# Designing a minibinder for a Bacillales UspA domain

The target is a UspA (universal stress protein A) domain-containing protein from Bacillales.

Target sequence: MSNTIVVAVDGSEYAREALRHAIRWGKALGAELVLVNVQPDYDTPNIRRFISEKLIREYQQDMADRVLKPAVETVRAEEPSIPVTAVMRVGSPGVEICNEAKERGAMAIFMGSRGMGPIRGAILGSVSYSVLHNAPCPVTIVS

The 71-residue minibinder meets it with helices 1 and 3.

Starting sequence: SEEDEDEDEDELEDRLGRKLLDFFFEFQELRRAGASEEELERFLKEARKVLKEDGVDEDYIEAFLNAIKNQ

Structure prediction before any mutation:
């Protein structure tokens, strides 16, 4: 089992801070980083009437790339020696983050306390709350 | 030529489909964040305006907006 840190990224400043911490820990531990972005599953009967499956997949990949490519570039610019992998998953964010961590045998999950949305008044967003309850490994929440 | 016209139609369909997905994504994010019914209806009103300005058929627009509401 390799030393693997899973980092949830969504383009938010909270996720960017989580990534910065994960880079420091990855360097210190000799760990690789797996950057995960979770895209909604748009492929439902209601939506397929209007939008092809191919376009849905292309849209998901494009939205994920807008987040993942800059995040990979940040890792490589800051610590070029850290192995980094970018992964898109489709589904419920908390579930899919935990699934990636489980499949990798990850030693830790790093994520922001909140995401991109206008969730107000909560210390933790719904995704970080879900991950804390379901994670197969320690979770570092960065704010 | 017909190939040029087909490419233009494909590009237009992709732009429309992408715009529809942008509206769907943003609508779902608003709902997940707890937006009020009034806020959601305001979003749908703006989406309808944009699609009408793009020349999309009104029956098509209403069917789409109902589809995302019922997700």
């Amino acid at each position: 089992m390799s030393n693997t840190i899973v980092v949830a990224v969504d383009g938010s400043e909270y996720a960017r801070e989580a990534l910065r911490h994960a880079i420091r820990w990855g360097k210190a531990l000799g760990a690789e980083l797996v950057l995960v972005n979770v895209q909604p599953d748009y492929d439902t009967p209601n939506i397929r009437r209007f939008i092809s499956e191919k376009l849905i997949r292309e849209y998901q990949q494009d939205m994920a790339d807008r987040v993942l490519k800059p995040a990979v570039e940040t890792v490589r610019a800051e610590e070029p020696s850290i192995p980094v992998t970018a992964v898109m998953r489709v589904g419920s964010p908390g579930v899919e983050i935990c699934n990636e961590a489980k499949e990798r045998g990850a030693m830790a999950i790093f994520m922001g306390s909140r995401g991109m949305g206008p969730i107000r008044g909560a210390i933790l967003g719904s995704v970080s709350y879900s991950v804390l309850h379901n994670a197969p490994c320690p979770v570092t929440i960065v704010s | 030529s017909e190939e040029d016209e087909d490419e233009d139609e494909d590009e237009l369909e992709d732009r429309l489909g992408r715009k529809l997905l942008d509206f769907f994504f943003e609508f779902q994010e608003l709902r997940r964040a707890g937006a009020s019914e009034e806020e959601l209806e305001r979003f749908l009103k703006e989406a309808r305006k944009v699609l009408k300005e793009d020349g999309v058929d009104e029956d098509y627009i209403e069917a789409f907006l109902n589809a995302i509401k019922n997700q």

The target's site is largely helical, mixing nonpolar I47, F50, I51, L55 and I56, tyrosines Y42 and Y59, polar T44 and N46, and acidic E58 and D62.

All structures and binding outcomes here are computed estimates, not measurements. Each round modifies the working design, the best so far, and is compared with it. Replacements are always in the binder.

## Round 1: R18→Y, L20→M, F24→L, Q71→N

How does the starting design take these replacements?

Prediction: They are beneficial, and this becomes the working design. R18 only grazed the target. Y18 lies against target L55, Y59 and D62, hydrogen-bonding to D62 and the E58 backbone. M20 moves from target I51 to F50, while L24 and N71 keep most of their predecessors' contacts. The tyrosine plausibly contributes, though it is not tested alone.

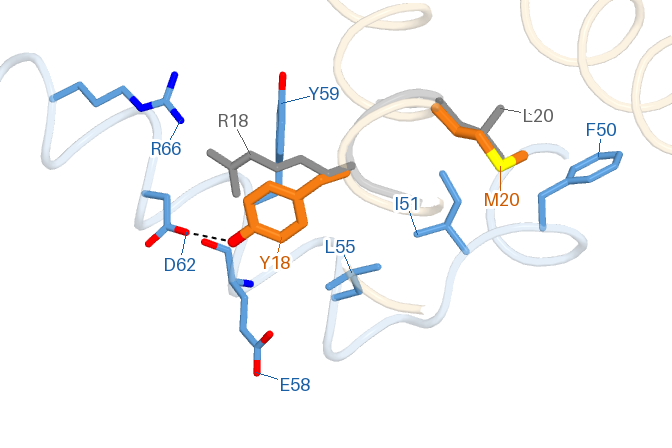
R18→Y and L20→M near target F50, I51, Y59 and D62, with old side chains gray, new ones orange and target residues blue. Only one of the repeated predictions is pictured each time, with dashes for its possible hydrogen bonds; the discussion ignores those that don't recur across predictions.

## Round 2: G17→N, D22→E, A33→K, A67→G

What happens when two side chains grow, one turns basic and one disappears?

Prediction: Binding is much weaker, and no reliable complex emerges. Binder D22 had hydrogen-bonded to target Y59, and A67 had rested on target N46 and F50. Glycine removes that methyl group and can loosen helices, but the cause stays uncertain.

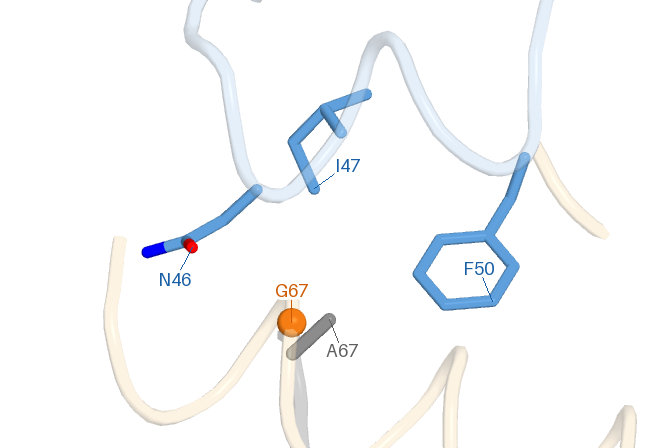
A67→G beside target N46, I47 and F50.

## Round 3: Y18→K, Y60→R, A67→D, N71→P

Can the interface accommodate new charges and a terminal proline?

Prediction: The set is strongly disfavored. K18 loses the tyrosine's hydrogen bonds, R60 loses the bond to target F50's backbone, and D67 leaves F50. P71, with no side-chain amide, lets go of target T44 and I47.

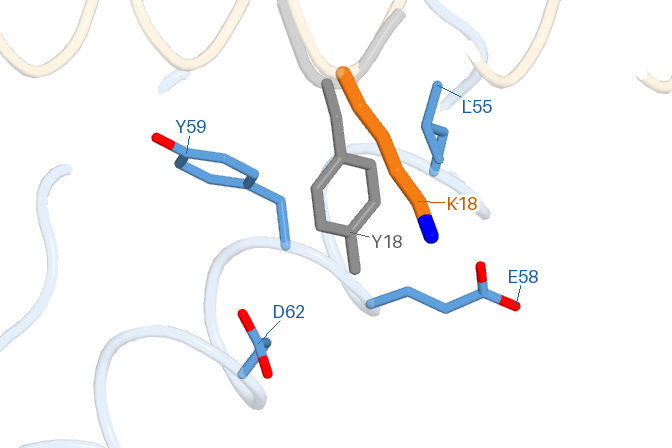
Y18→K beside target L55, E58, Y59 and D62.

## Round 4: D14→K, G17→S, F25→H, E58→D

What follows from a charge reversal and three further replacements?

Prediction: Binding is stronger, making this the working design. Binder D14 sat near the like charge of target E58, where K14 now forms a salt bridge. S17 settles against target I51. H25 trades F25's contact with target M63 for packing and a hydrogen bond with Y42. Binder position 58 stays outside the interface. Better charge and polar pairing may explain the gain.

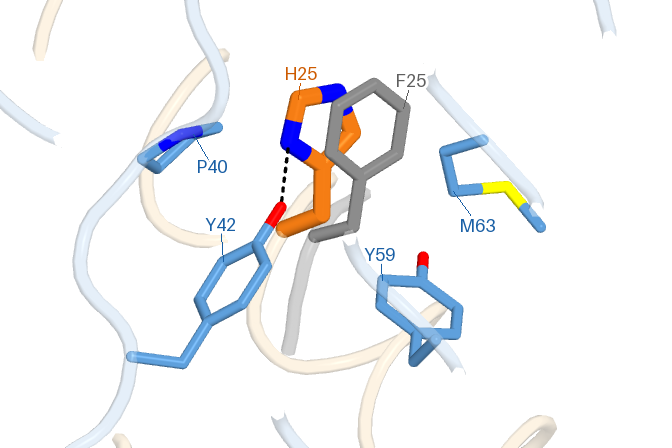
F25→H among target P40, Y42, Y59 and M63.

## Round 5: E26→Q, Q28→N, E46→D, A63→G

Do these modest chemical changes register?

Prediction: They are roughly neutral, so the working design stays. Binder positions 26, 28 and 46 had little or no target contact. G63 only brushes target F50, where alanine packed, suggesting that this methyl is dispensable.

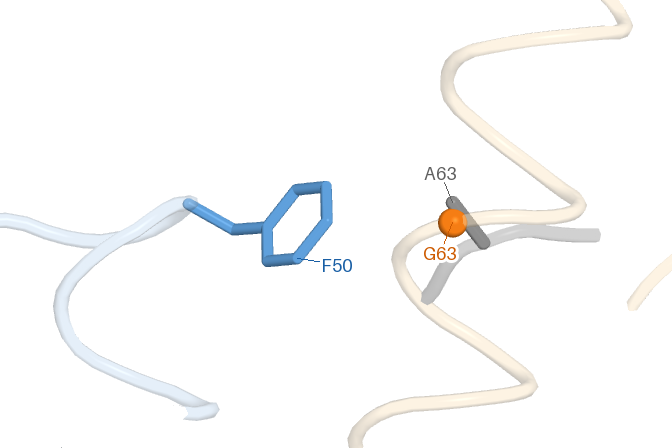
A63→G beside target F50.

## Round 6: Y18→F, M20→A, D22→A, L24→A

What does trimming four side chains do?

Prediction: It is highly deleterious. F18 still packs but has no hydroxyl, and its hydrogen bonds vanish. A22 cannot bond to target Y59, while A20 and A24 seem too short to cover target F50, I51, Y42 and I47.

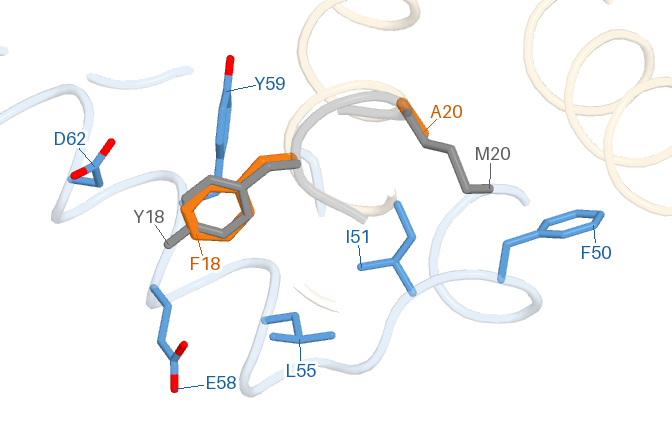
Y18→F and M20→A near target F50, I51, Y59 and D62.

## Round 7: E13→D, M20→R, D22→N, A67→F

How does a set including arginine and phenylalanine fare?

Prediction: It is expected to hurt badly. R20 swaps methionine's nonpolar packing for a bond to target F50's backbone, D13 slips from target L55, and N22 keeps the bond to target Y59. F67 reaches target I47, but binder L24 and N71 lose that residue, perhaps crowded out by the ring.

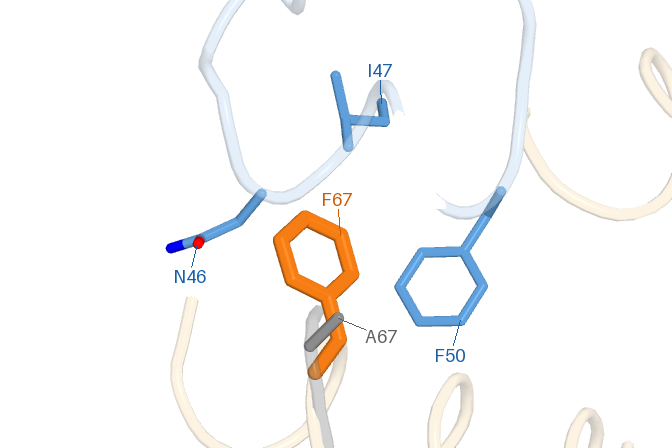
A67→F beside target N46, I47 and F50.

## Round 8: Y18→R, L21→I, A63→V, N70→Y

What if arginine returns alongside branched and aromatic residues?

Prediction: The calculation strongly disfavors it. R18 forms a salt bridge with target D62, but gives up tyrosine's backbone bonds and approaches positive target R66. I21 and V63 keep their partners, Y70 finds none, and binder Y60 loses its bond to target F50.

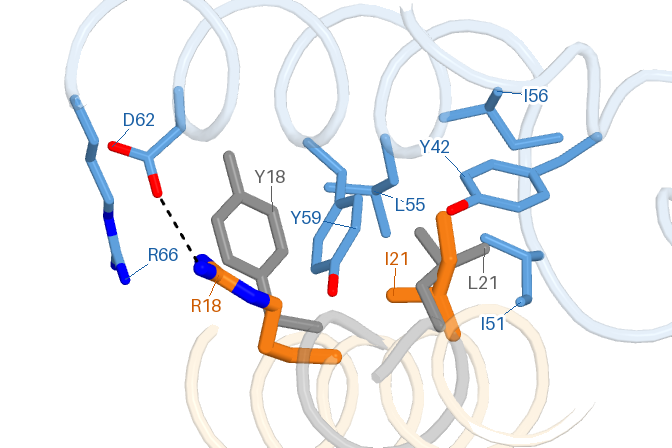
L21→I and Y18→R near target Y42, I51, Y59, D62 and R66.

## Round 9: Y18→F, L21→M, F64→H, N71→V

Are similarly sized side chains interchangeable here?

Prediction: Binding is far weaker. M21 and H64 retain their partners, but F18 again makes no hydrogen bonds and V71 cannot bond to target T44. Binder M20 also leaves target F50 and I51. Matching size apparently does not suffice.

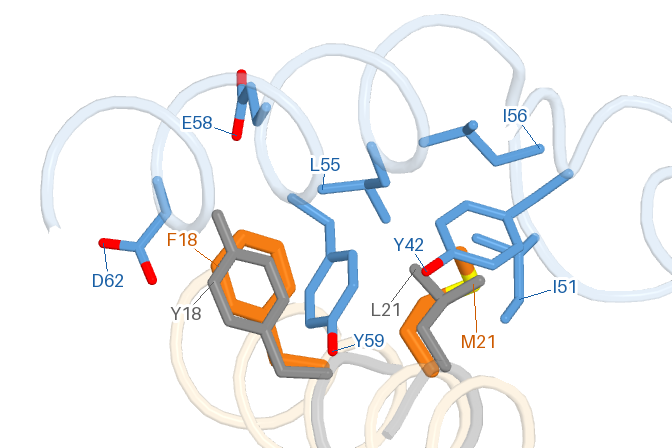
L21→M and Y18→F near target Y42, I56, Y59 and D62.

## Round 10: E13→D, L21→A, L24→A, A63→T

What comes of a set that turns two leucines into alanines?

Prediction: It is very deleterious. A21 loses target Y42 and I56, A24 loses I47, and D13 loses L55, while T63 stays on F50. The binder shifts and its K14 salt bridge breaks, suggesting that the leucines help seat helix 1.

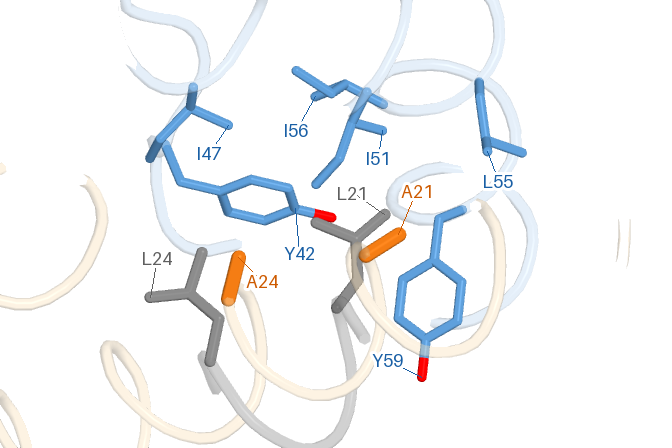
L21→A and L24→A facing target Y42, I47, I51, I56 and Y59.

## Round 11: Y60→F, F64→N, I68→K, N70→A

How does reworking helix 3 play out?

Prediction: Binding is weaker. F60 still touches target F50 but lacks the hydroxyl to bond with its backbone. N64 leaves F50 to bond with target N46's backbone, and binder M20 and A63 lose F50 too. K68 and A70 make no lasting contact. Poorer coverage of F50 may be the cost.

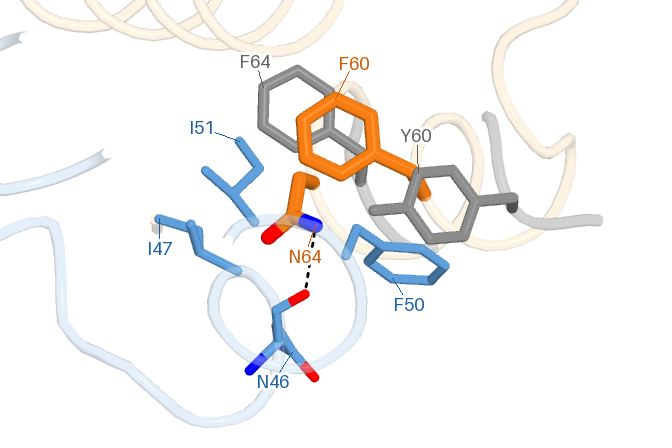
F64→N and Y60→F near target N46 and F50, with the old binder overlaid on the new pose.

## Round 12: E13→L, S17→L, L21→K, H25→V

What if polar and nonpolar positions on helix 1 switch character?

Prediction: This is expected to hurt severely, with no dependable pose. Binder L21 had nestled among target Y42, I51, I56 and Y59, where lysine's charge would probably be costly to bury. L17 is much bulkier than serine, and V25 cannot replace histidine's hydrogen bond.

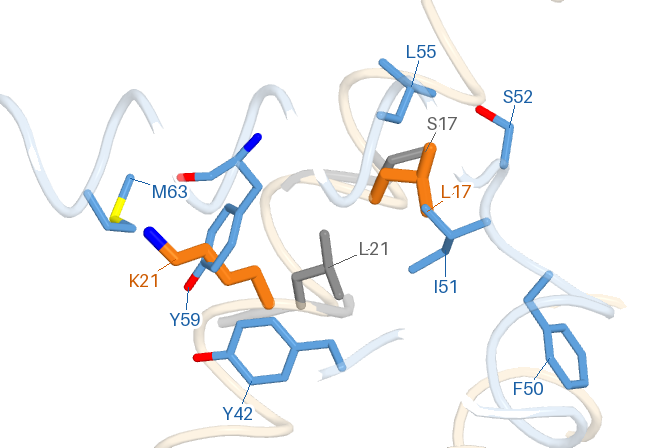
L21→K and S17→L near target Y42, I51 and Y59, with the variant overlaid on the earlier pose.

## Round 13: Y18→L, D22→E, I68→V, N71→Q

How do leucine at 18 and three conservative swaps perform?

Prediction: They are disfavored. L18 touches target L55 instead of Y59 and D62, and E22 packs on Y59 without aspartate's hydrogen bond. V68 skims target I47. Q71 preserves asparagine's contacts, so the losses on helix 1 look more relevant.

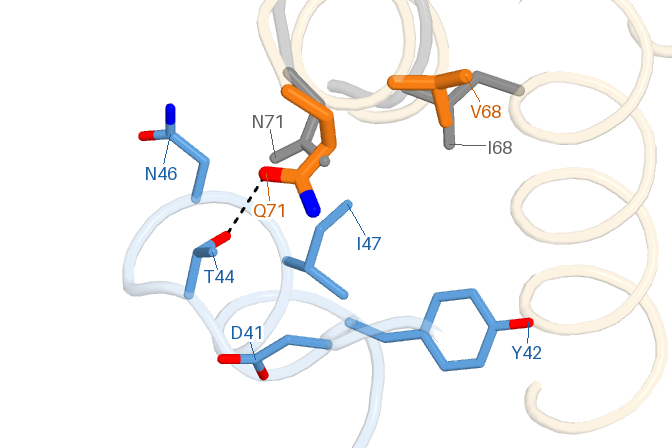
N71→Q and I68→V near target T44, N46 and I47.

## Round 14: S17→D, Y18→K, A63→V, N70→S

What is the effect of a set with adjacent opposite charges?

Prediction: Binding is much weaker. D17 moves from target I51 to L55. K18 lacks tyrosine's hydrogen bonds and sits near target R66, a like charge, while binder K14 loses its salt bridge. V63 and S70 change little.

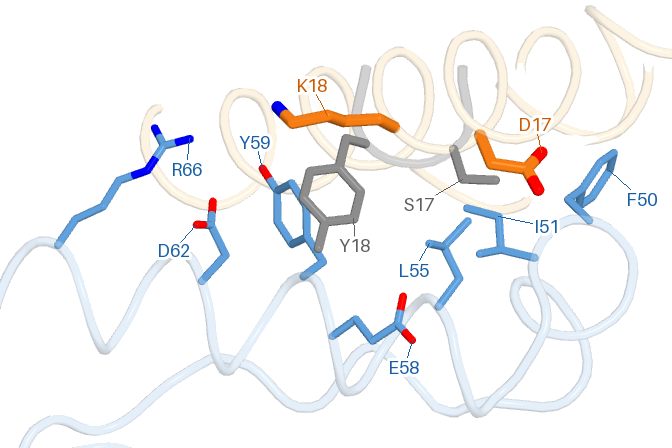
Y18→K and S17→D near target I51, L55, Y59 and R66.

## Round 15: K14→S, Y18→M, H25→M, I68→F

Can serine, methionines and phenylalanine serve at these positions?

Prediction: The combination is strongly deleterious. S14 has no charge to pair with target E58, M18 packs without hydrogen bonds, and M25 leaves target Y42 for M63. F68 finds no partner. Much of the polar pairing from rounds 1 and 4 is gone.

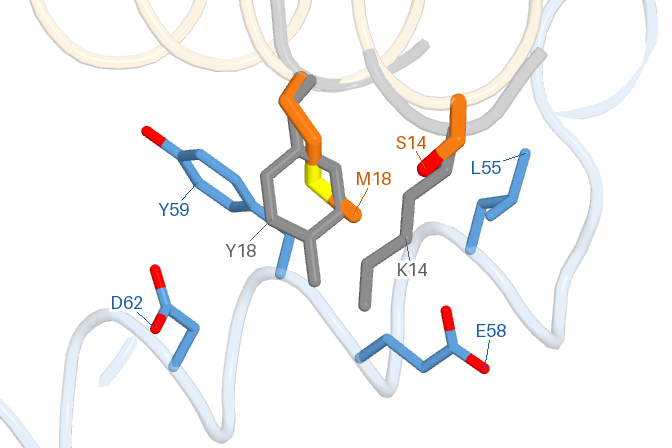
Y18→M and K14→S beside target L55, E58, Y59 and D62.

## Round 16: K14→G, L24→M, Y60→F, F64→K

How do replacements spread across both contact helices fare?

Prediction: They are heavily disfavored. G14 abandons target L55 and E58, and F60 disengages from target F50. M24 and K64 keep their partners, pointing tentatively to positions 14 and 60.

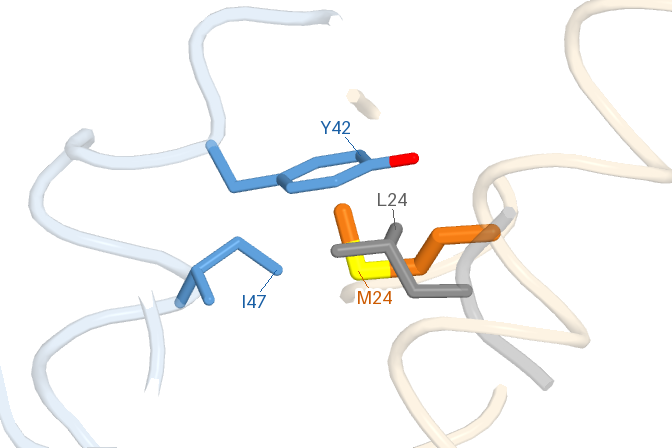
L24→M beside target Y42 and I47.

## The resulting design

The best design carries the replacements from rounds 1 and 4. Its modelled interface is confident, and its predicted binding is stronger than the starting design's.

Final sequence: SEEDEDEDEDELEKRLSYKMLDFLHEFQELRRAGASEEELERFLKEARKVLKEDGVDDDYIEAFLNAIKNN

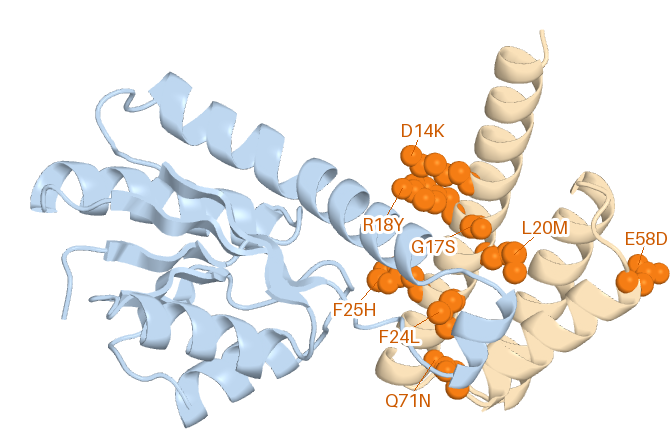
The final complex, with the target pale blue, the binder pale orange and side chains that differ from the start as orange spheres.

## What this target wants

Because replacements came in groups, each position's role is an inference. The predictions favor a nonpolar center of binder M20, L21 and L24 over target Y42, I47, F50, I51, I56 and Y59. Aromatic Y60 and F64 and small A67 on the binder close around target F50.

Around that center, they favor specific polar partners. Binder Y18 offers both a ring and a hydroxyl to target E58, Y59 and D62, and every set replacing it fares worse. Binder K14 complements target E58, D22 bonds to target Y59, H25 to target Y42, Y60 to target F50's backbone, and an amide at 71 to target T44.

The calculations disfavor sets that shrink or charge the nonpolar center, remove the hydroxyl at binder 18 or 60, or replace the small residues at 17 and 67. They appear tolerant of mild changes at binder 26, 28 and 46, and of glycine at 63.